# Fitting a nanobody to a helical surface of GrpE

How can a binder cover a greasy patch while also satisfying the charged groups around it? This site on GrpE from Oceanivirga posed that problem: helices displaying methionine, leucine and valine lay beside acidic side chains and a polar loop.

Target sequence: MEENISEQVEEIINDENKVEKEESLEDKIEKLEAEINEWKKEYAIKLADFENYKKRKDKEFSEYKKYACESLIVKQVESIDVLSMATQSARSNHDMDALLEGLEMLKNGMITYLKEEGLEEIIAENEKYDPYSHQAVSTVSNEDMENDVIVSVLQKGYKLKGKVIRPAMVVINKK

Starting nanobody: DVQLQASGGGSVQAGGSLRLSCVASQNIFRYWLLGWYRQVPGSQRERVALIAGPFTSYAGSVEGRFTISRDNAKNSIYLQMNNLKPEDSAVYYCRAANSRAYWGQGTQVTVSS

In silico complex, binder last:
Amino acid sequence: MEENISEQVEEIINDENKVEKEESLEDKIEKLEAEINEWKKEYAIKLADFENYKKRKDKEFSEYKKYACESLIVKQVESIDVLSMATQSARSNHDMDALLEGLEMLKNGMITYLKEEGLEEIIAENEKYDPYSHQAVSTVSNEDMENDVIVSVLQKGYKLKGKVIRPAMVVINKK
Amino acid sequence: DVQLQASGGGSVQAGGSLRLSCVASQNIFRYWLLGWYRQVPGSQRERVALIAGPFTSYAGSVEGRFTISRDNAKNSIYLQMNNLKPEDSAVYYCRAANSRAYWGQGTQVTVSS
């Protein structure tokens, strides 16, 4: 029983080998050309799939960018509403204390939601000048202070998630 | 002119809670700056909490313990006071402001140790 199965398998193998040995060079060339054409077809399909994937991802990214700032814009609209009311109140000029309190509150609220987005103030006063964080716009000469110490801040600087988006504009000491 | 009626004061032990209410006679949306102030006899009135649009502001001594809110439909402003301390004892006044400021009559809060 087992011997008969093994013998049948050998005959099948030998028949295939015999046919293969009798193939002409033209038959081998035709077989290789068919294989090449199959690979070309598979390559074209994969290339088309990749281009379609790329188009889809580009469209998805474009839609994401379109509304990326929406939550921040809503906060800005709310800030504009408060500022508009404060401006209207100021036209009457009857309660300067209320106006100043409300404007301070608006300013601090705006700072708060900008900090939630990663805004940080650059600390500059009494610090050593750092060209990555500060921009010196003028100098003073004070013999009682160290060289290259920031004497005053003319305009605050800011970082966004660690990136300097605006340097602090400063006056530095040069002896 | 708007009339402001403050209520919800009372006596409570330290660590307790109270909720103050202030009902306005007009739509409170017309007043861009709303808030609560408090006064201890012999001292000046001090700011406790303010609300303008979505923005709130608190005195440092009450931050984290007090919460101001508004309900435009009920023409009301609220002050939720948690973890009350004896130094919070005062008369509490609500205020509504646009070009002018309008004050409520006040409600007494007393916190015993």

All structures and outcomes here came from computational prediction, and real binding may differ. Residues are numbered sequentially along each chain, without an antibody numbering scheme. Each candidate was built from, and compared with, the incumbent, the best design up to that point.

## 1. W32L+A101T

W32L+A101T ranked higher than the starting design and became the incumbent. In CDR1, leucine kept tryptophan's contacts with the target's Met85, Ala86, Leu99 and Gly102, giving up Val82 and Ser89. In CDR3, threonine hydrogen-bonded to the target's Asp95, which alanine had only grazed, although the binder's Tyr37 lost its bond to the target's Glu101. Either a more compact hydrophobe or the new hydroxyl could have helped.

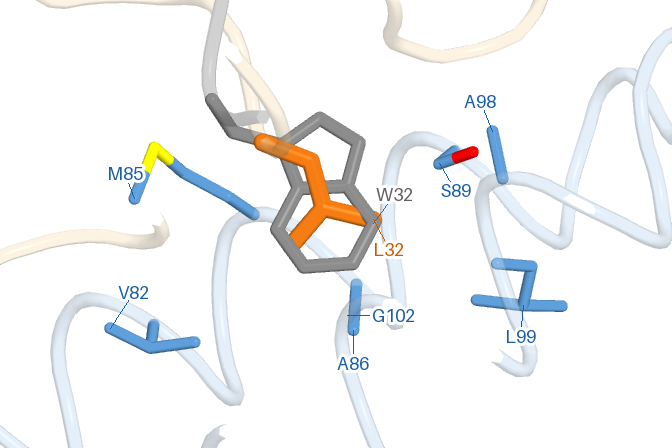
W32L beside the target's Met85, Ala86, Leu99 and Gly102, with the old side chain gray, the new one orange and target residues blue. Each close-up shows one of several predicted models, with close polar atoms joined by dashes; the text counts only contacts that most of the models share.

## 2. S57R

S57R ranked level with the incumbent and was not kept. Like serine, the CDR2 arginine lay against the target's Met105. It added a salt bridge to the target's Glu101, as did the binder's Arg47, but exposed ion pairs often barely repay the cost of shedding water.

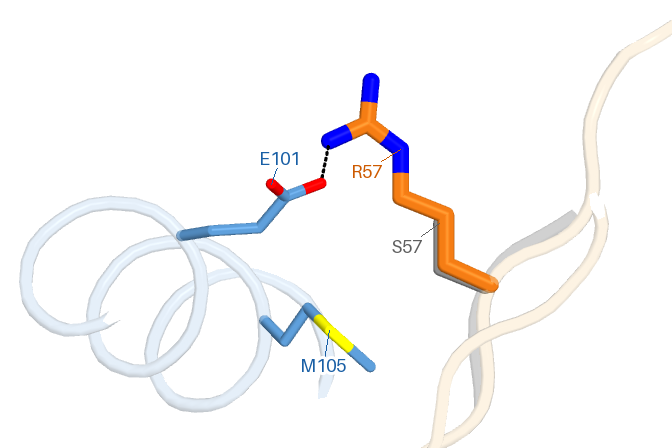
S57R with the target's Glu101 and Met105.

## 3. F29S

With F29S, the candidate ranked higher and took over as incumbent. Phenylalanine and serine at this CDR1 position both merely brushed the target's Met85, so the contacts did not explain the gain. Removing a largely unused hydrophobic ring may have suited the loop.

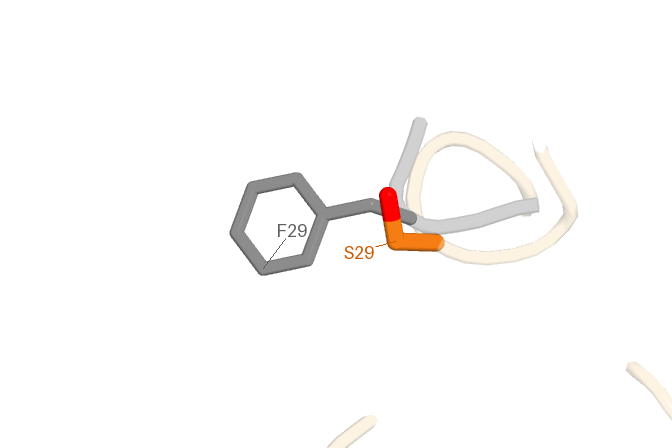
F29S, with no target residue near enough to be drawn.

## 4. G53V+R100K

G53V+R100K ranked lower. Valine in CDR2 only skimmed the target's Glu78 and Val82. In CDR3, lysine abandoned arginine's packing against the target's His94, and neighbouring Ser99 lost a backbone hydrogen bond to the target's Ser89. The cost could have come from that loosening or from replacing a flexible glycine.

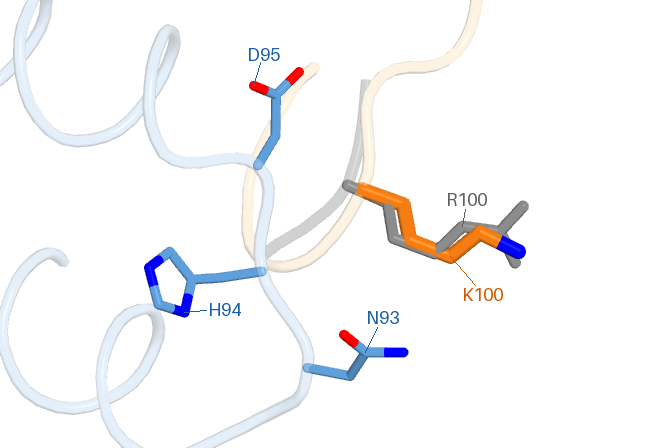
R100K near the target's Asn93, His94 and Asp95.

## 5. R95L+R100G

R95L+R100G ranked far lower, and the model could not place it reliably. In the incumbent's CDR3, Arg95 had formed salt bridges with the target's Asp95 and Glu101, while Arg100 rested on His94. Leucine could not pair with those acids, and glycine had no side chain to offer, but the paired edits left the blame unassigned.

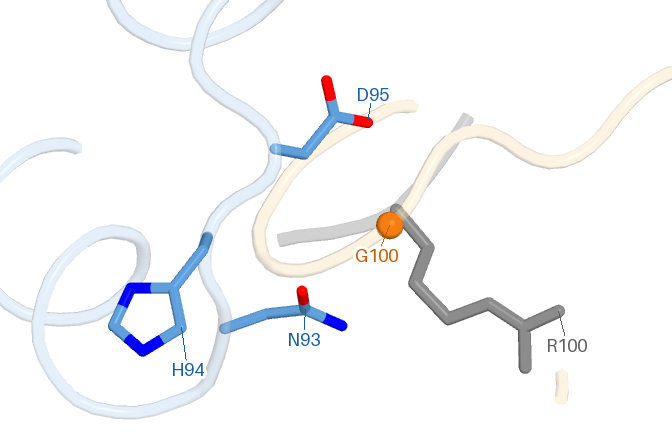
R100G near the target's Asn93, His94 and Asp95.

## 6. G53E+P54S

G53E+P54S also ranked far lower, with no dependable docked arrangement. In CDR2, Gly53 had sat near the target's Val82, and Pro54 against Glu78. A glutamate may have been unwelcome near that acid, and replacing both glycine and proline may have reshaped the turn.

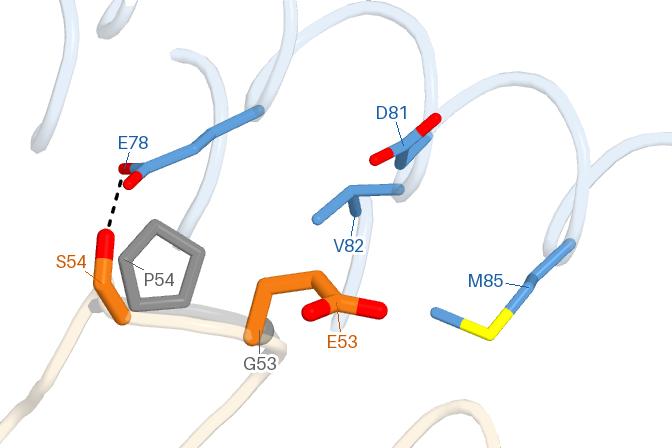
G53E+P54S alongside the target's Glu78, Asp81, Val82 and Met85.

## 7. S29D+L32Y

The S29D+L32Y candidate ranked lower. Aspartate, like serine, hardly reached the target's Met85. Tyrosine added contacts with the target's Ser89 and Ala98 and a hydrogen bond to the Leu99 backbone, but left Gly102. Meanwhile, the binder's Leu33 lost contact with Glu101, and its Asn98 lost a backbone bond to Ser89. The ring may have displaced its neighbours, though the added negative charge was also a suspect.

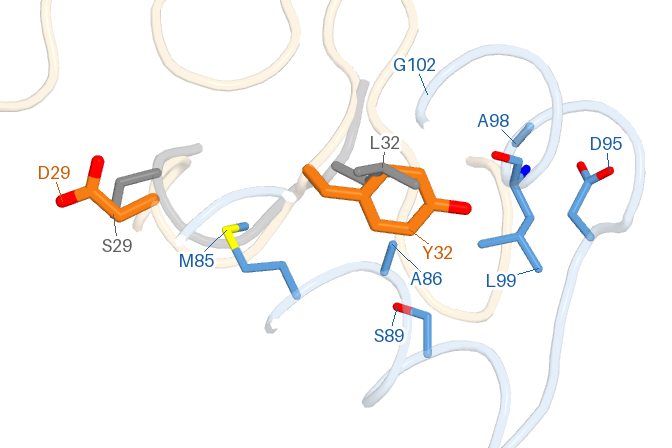
S29D+L32Y, shown with the target's Met85, Ser89, Ala98, Leu99 and Gly102.

## 8. R95A

R95A alone ranked far lower, leaving the complex without a trustworthy geometry. Alanine removed the positive group that had bridged the target's Asp95 and Glu101. This single edit isolated the binder's Arg95 as a likely anchor, and suggested that its loss would have been enough to account for candidate 5.

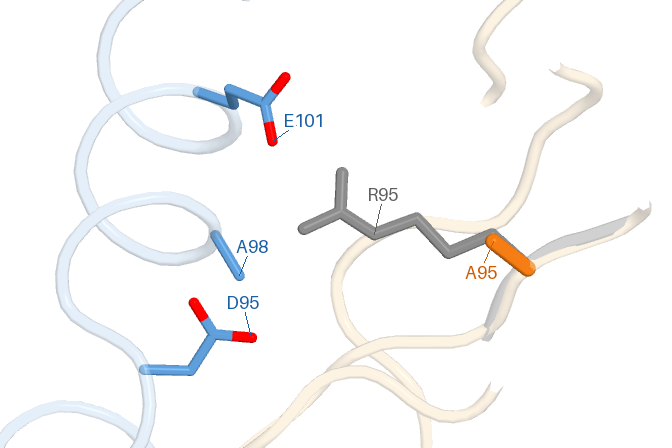
R95A laid onto the incumbent's pose, with the target's Asp95, Ala98 and Glu101.

## 9. L33P+P54A

L33P+P54A ranked below the incumbent. In CDR1, Leu33 had covered the target's Ala98, Glu101 and Gly102, whereas proline reached only Ala98. Alanine in CDR2 preserved the contact with Glu78. The binder also lost Leu32's packing on Leu99, Arg95's salt bridge to Asp95 and Asn98's bond to Ser89, perhaps because proline distorted the backbone.

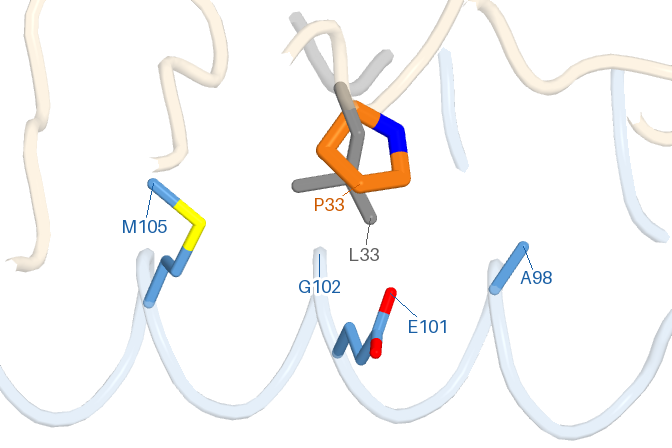
L33P facing the target's Ala98, Glu101, Gly102 and Met105.

## 10. L50F

On its own, L50F ranked far lower, and no convincing placement emerged. Leucine at the start of CDR2 had nestled against the target's Met105. Phenylalanine is hydrophobic too, so the likely difficulty was shape, with a flat, rigid ring replacing a branched chain.

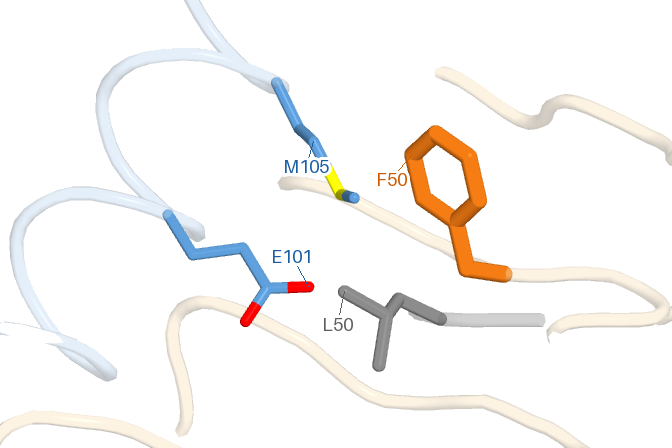
L50F next to the target's Glu101 and Met105.

## 11. L32Q+L33P

L32Q+L33P ranked far lower, and how it docked was uncertain. These CDR1 leucines had together covered the target's Met85, Ala86, Ala98, Leu99, Glu101 and Gly102. Proline had been less damaging in candidate 9, with a different partner edit, which hinted that a polar amide on this greasy patch added to the harm.

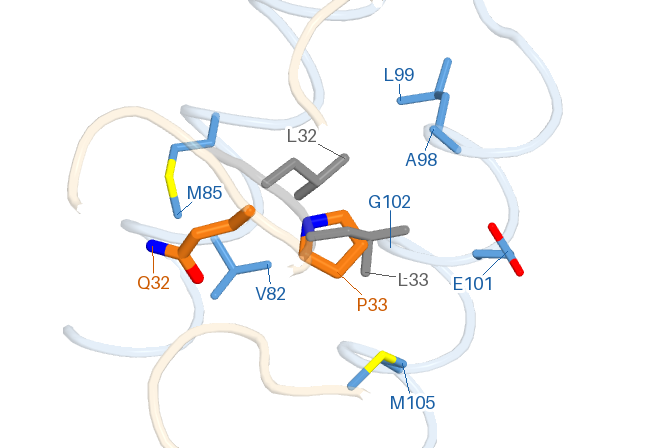
L32Q+L33P laid onto the incumbent's pose, with the target's Met85, Ala98, Leu99 and Gly102.

## 12. R100Y

R100Y left the ranking essentially unchanged, so the incumbent stayed. Tyrosine retained arginine's packing against the target's His94 and added a hydrogen bond to it. A positive charge therefore seemed dispensable here, perhaps because either flat group could lie against the histidine.

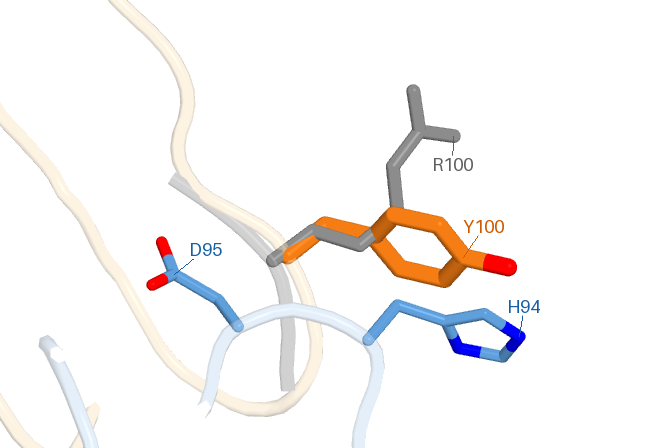
R100Y with the target's His94 and Asp95.

## 13. L50Y+I51T

For L50Y+I51T, the ranking was lower. Tyrosine still met the target's Met105, while threonine, like isoleucine before it, stayed on the fringe of that residue. A ring at position 50 may again have fitted poorly, but the contacts did not explain why this candidate suffered less than L50F.

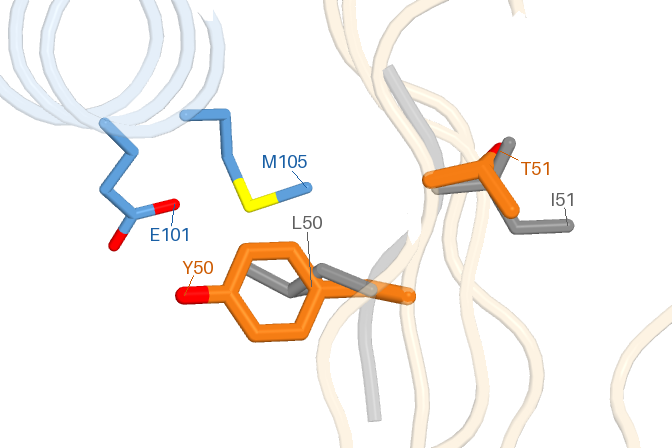
L50Y+I51T near the target's Glu101 and Met105.

## 14. L50F+R100T

L50F+R100T ranked far lower. This time phenylalanine was modelled against the target's Met105, but surrounding contacts shifted: the binder's Leu32 traded Leu99 for Val82 and Leu103, its Leu33 traded Ala98 for Met105, and its Phe55 left Val82. Threonine made only glancing contact with the target's His94 and Asp95. Given candidate 10, L50F could have accounted for the drop by itself.

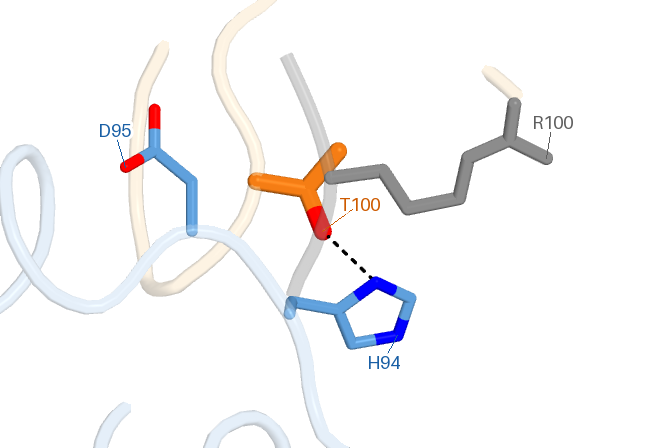
R100T near the target's His94 and Asp95.

## 15. N98Y

N98Y ranked alongside the incumbent and was set aside. The CDR3 tyrosine kept asparagine's backbone hydrogen bond to the target's Ser89 and spread over Met85, Gln88 and Ser89. Neighbouring Ser99 lost its own bond to Ser89, possibly offsetting the extra packing.

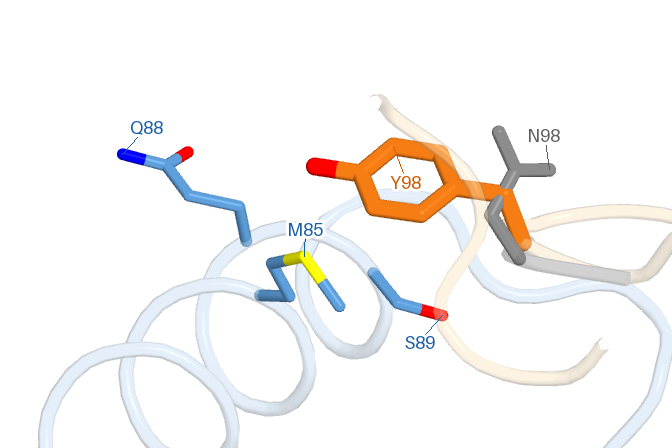
N98Y against the target's Met85, Gln88 and Ser89.

## 16. A97Y+N98R

A97Y+N98R ranked higher and became the incumbent. Where alanine had scarcely reached the target's Ala98, tyrosine lay against Ser89, Asp95, Ala98 and Leu99 and hydrogen-bonded to Asn93. Arginine preserved the backbone bond to Ser89, while the binder's Ser99 lost its backbone bonds to Ser89 and Asp95. Tyrosine plausibly filled a vacant space where helix meets loop, although neither edit was tested alone.

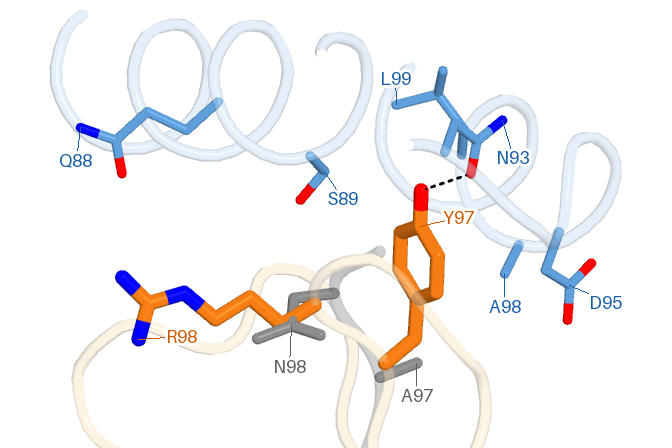
A97Y+N98R among the target's Gln88, Ser89, Asn93, Asp95, Ala98 and Leu99.

## What the target asked of a binder

The best design carried F29S+W32L+A97Y+N98R+A101T. It ranked far higher than the start, with moderate confidence in its predicted interface.

Final nanobody: DVQLQASGGGSVQAGGSLRLSCVASQNISRYLLLGWYRQVPGSQRERVALIAGPFTSYAGSVEGRFTISRDNAKNSIYLQMNNLKPEDSAVYYCRAYRSRTYWGQGTQVTVSS

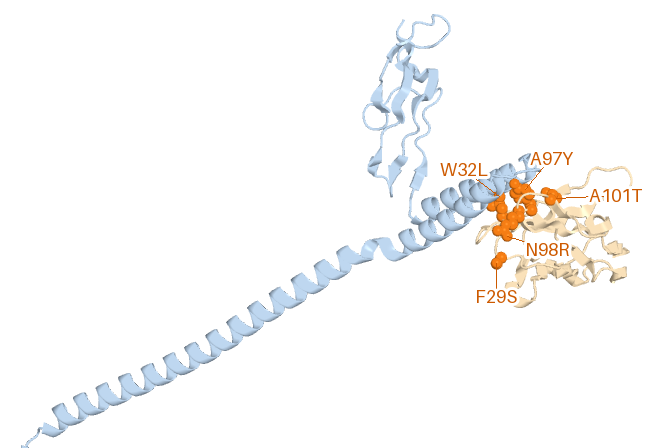
The final complex, with the target pale blue, the binder pale orange and side chains that differ from the start as orange spheres.

The predictions favored aliphatic side chains over the helices: the binder's Leu32 on the patch around Met85 and Leu99, Leu33 on Ala98, and Leu50 on Met105. The binder's Phe55, never varied, covered Val82, Leu106 and Gly109. Among polar groups, they favored keeping Arg95 between the target's Asp95 and Glu101. The best design also met the target's loop with Tyr97 at Asn93, Thr101 at Asp95 and Arg100 at His94, where tyrosine did about as well. Position 98 bonded through its backbone and tolerated varied side chains, and peripheral position 29 preferred serine to phenylalanine.

The predictions argued most clearly against removing Arg95 or putting phenylalanine at position 50. Paired edits also cautioned against tyrosine at 50, glutamine or tyrosine at 32, proline at 33 and changes to the Gly53–Pro54 turn. Extra contacts alone did not reliably raise a design's rank.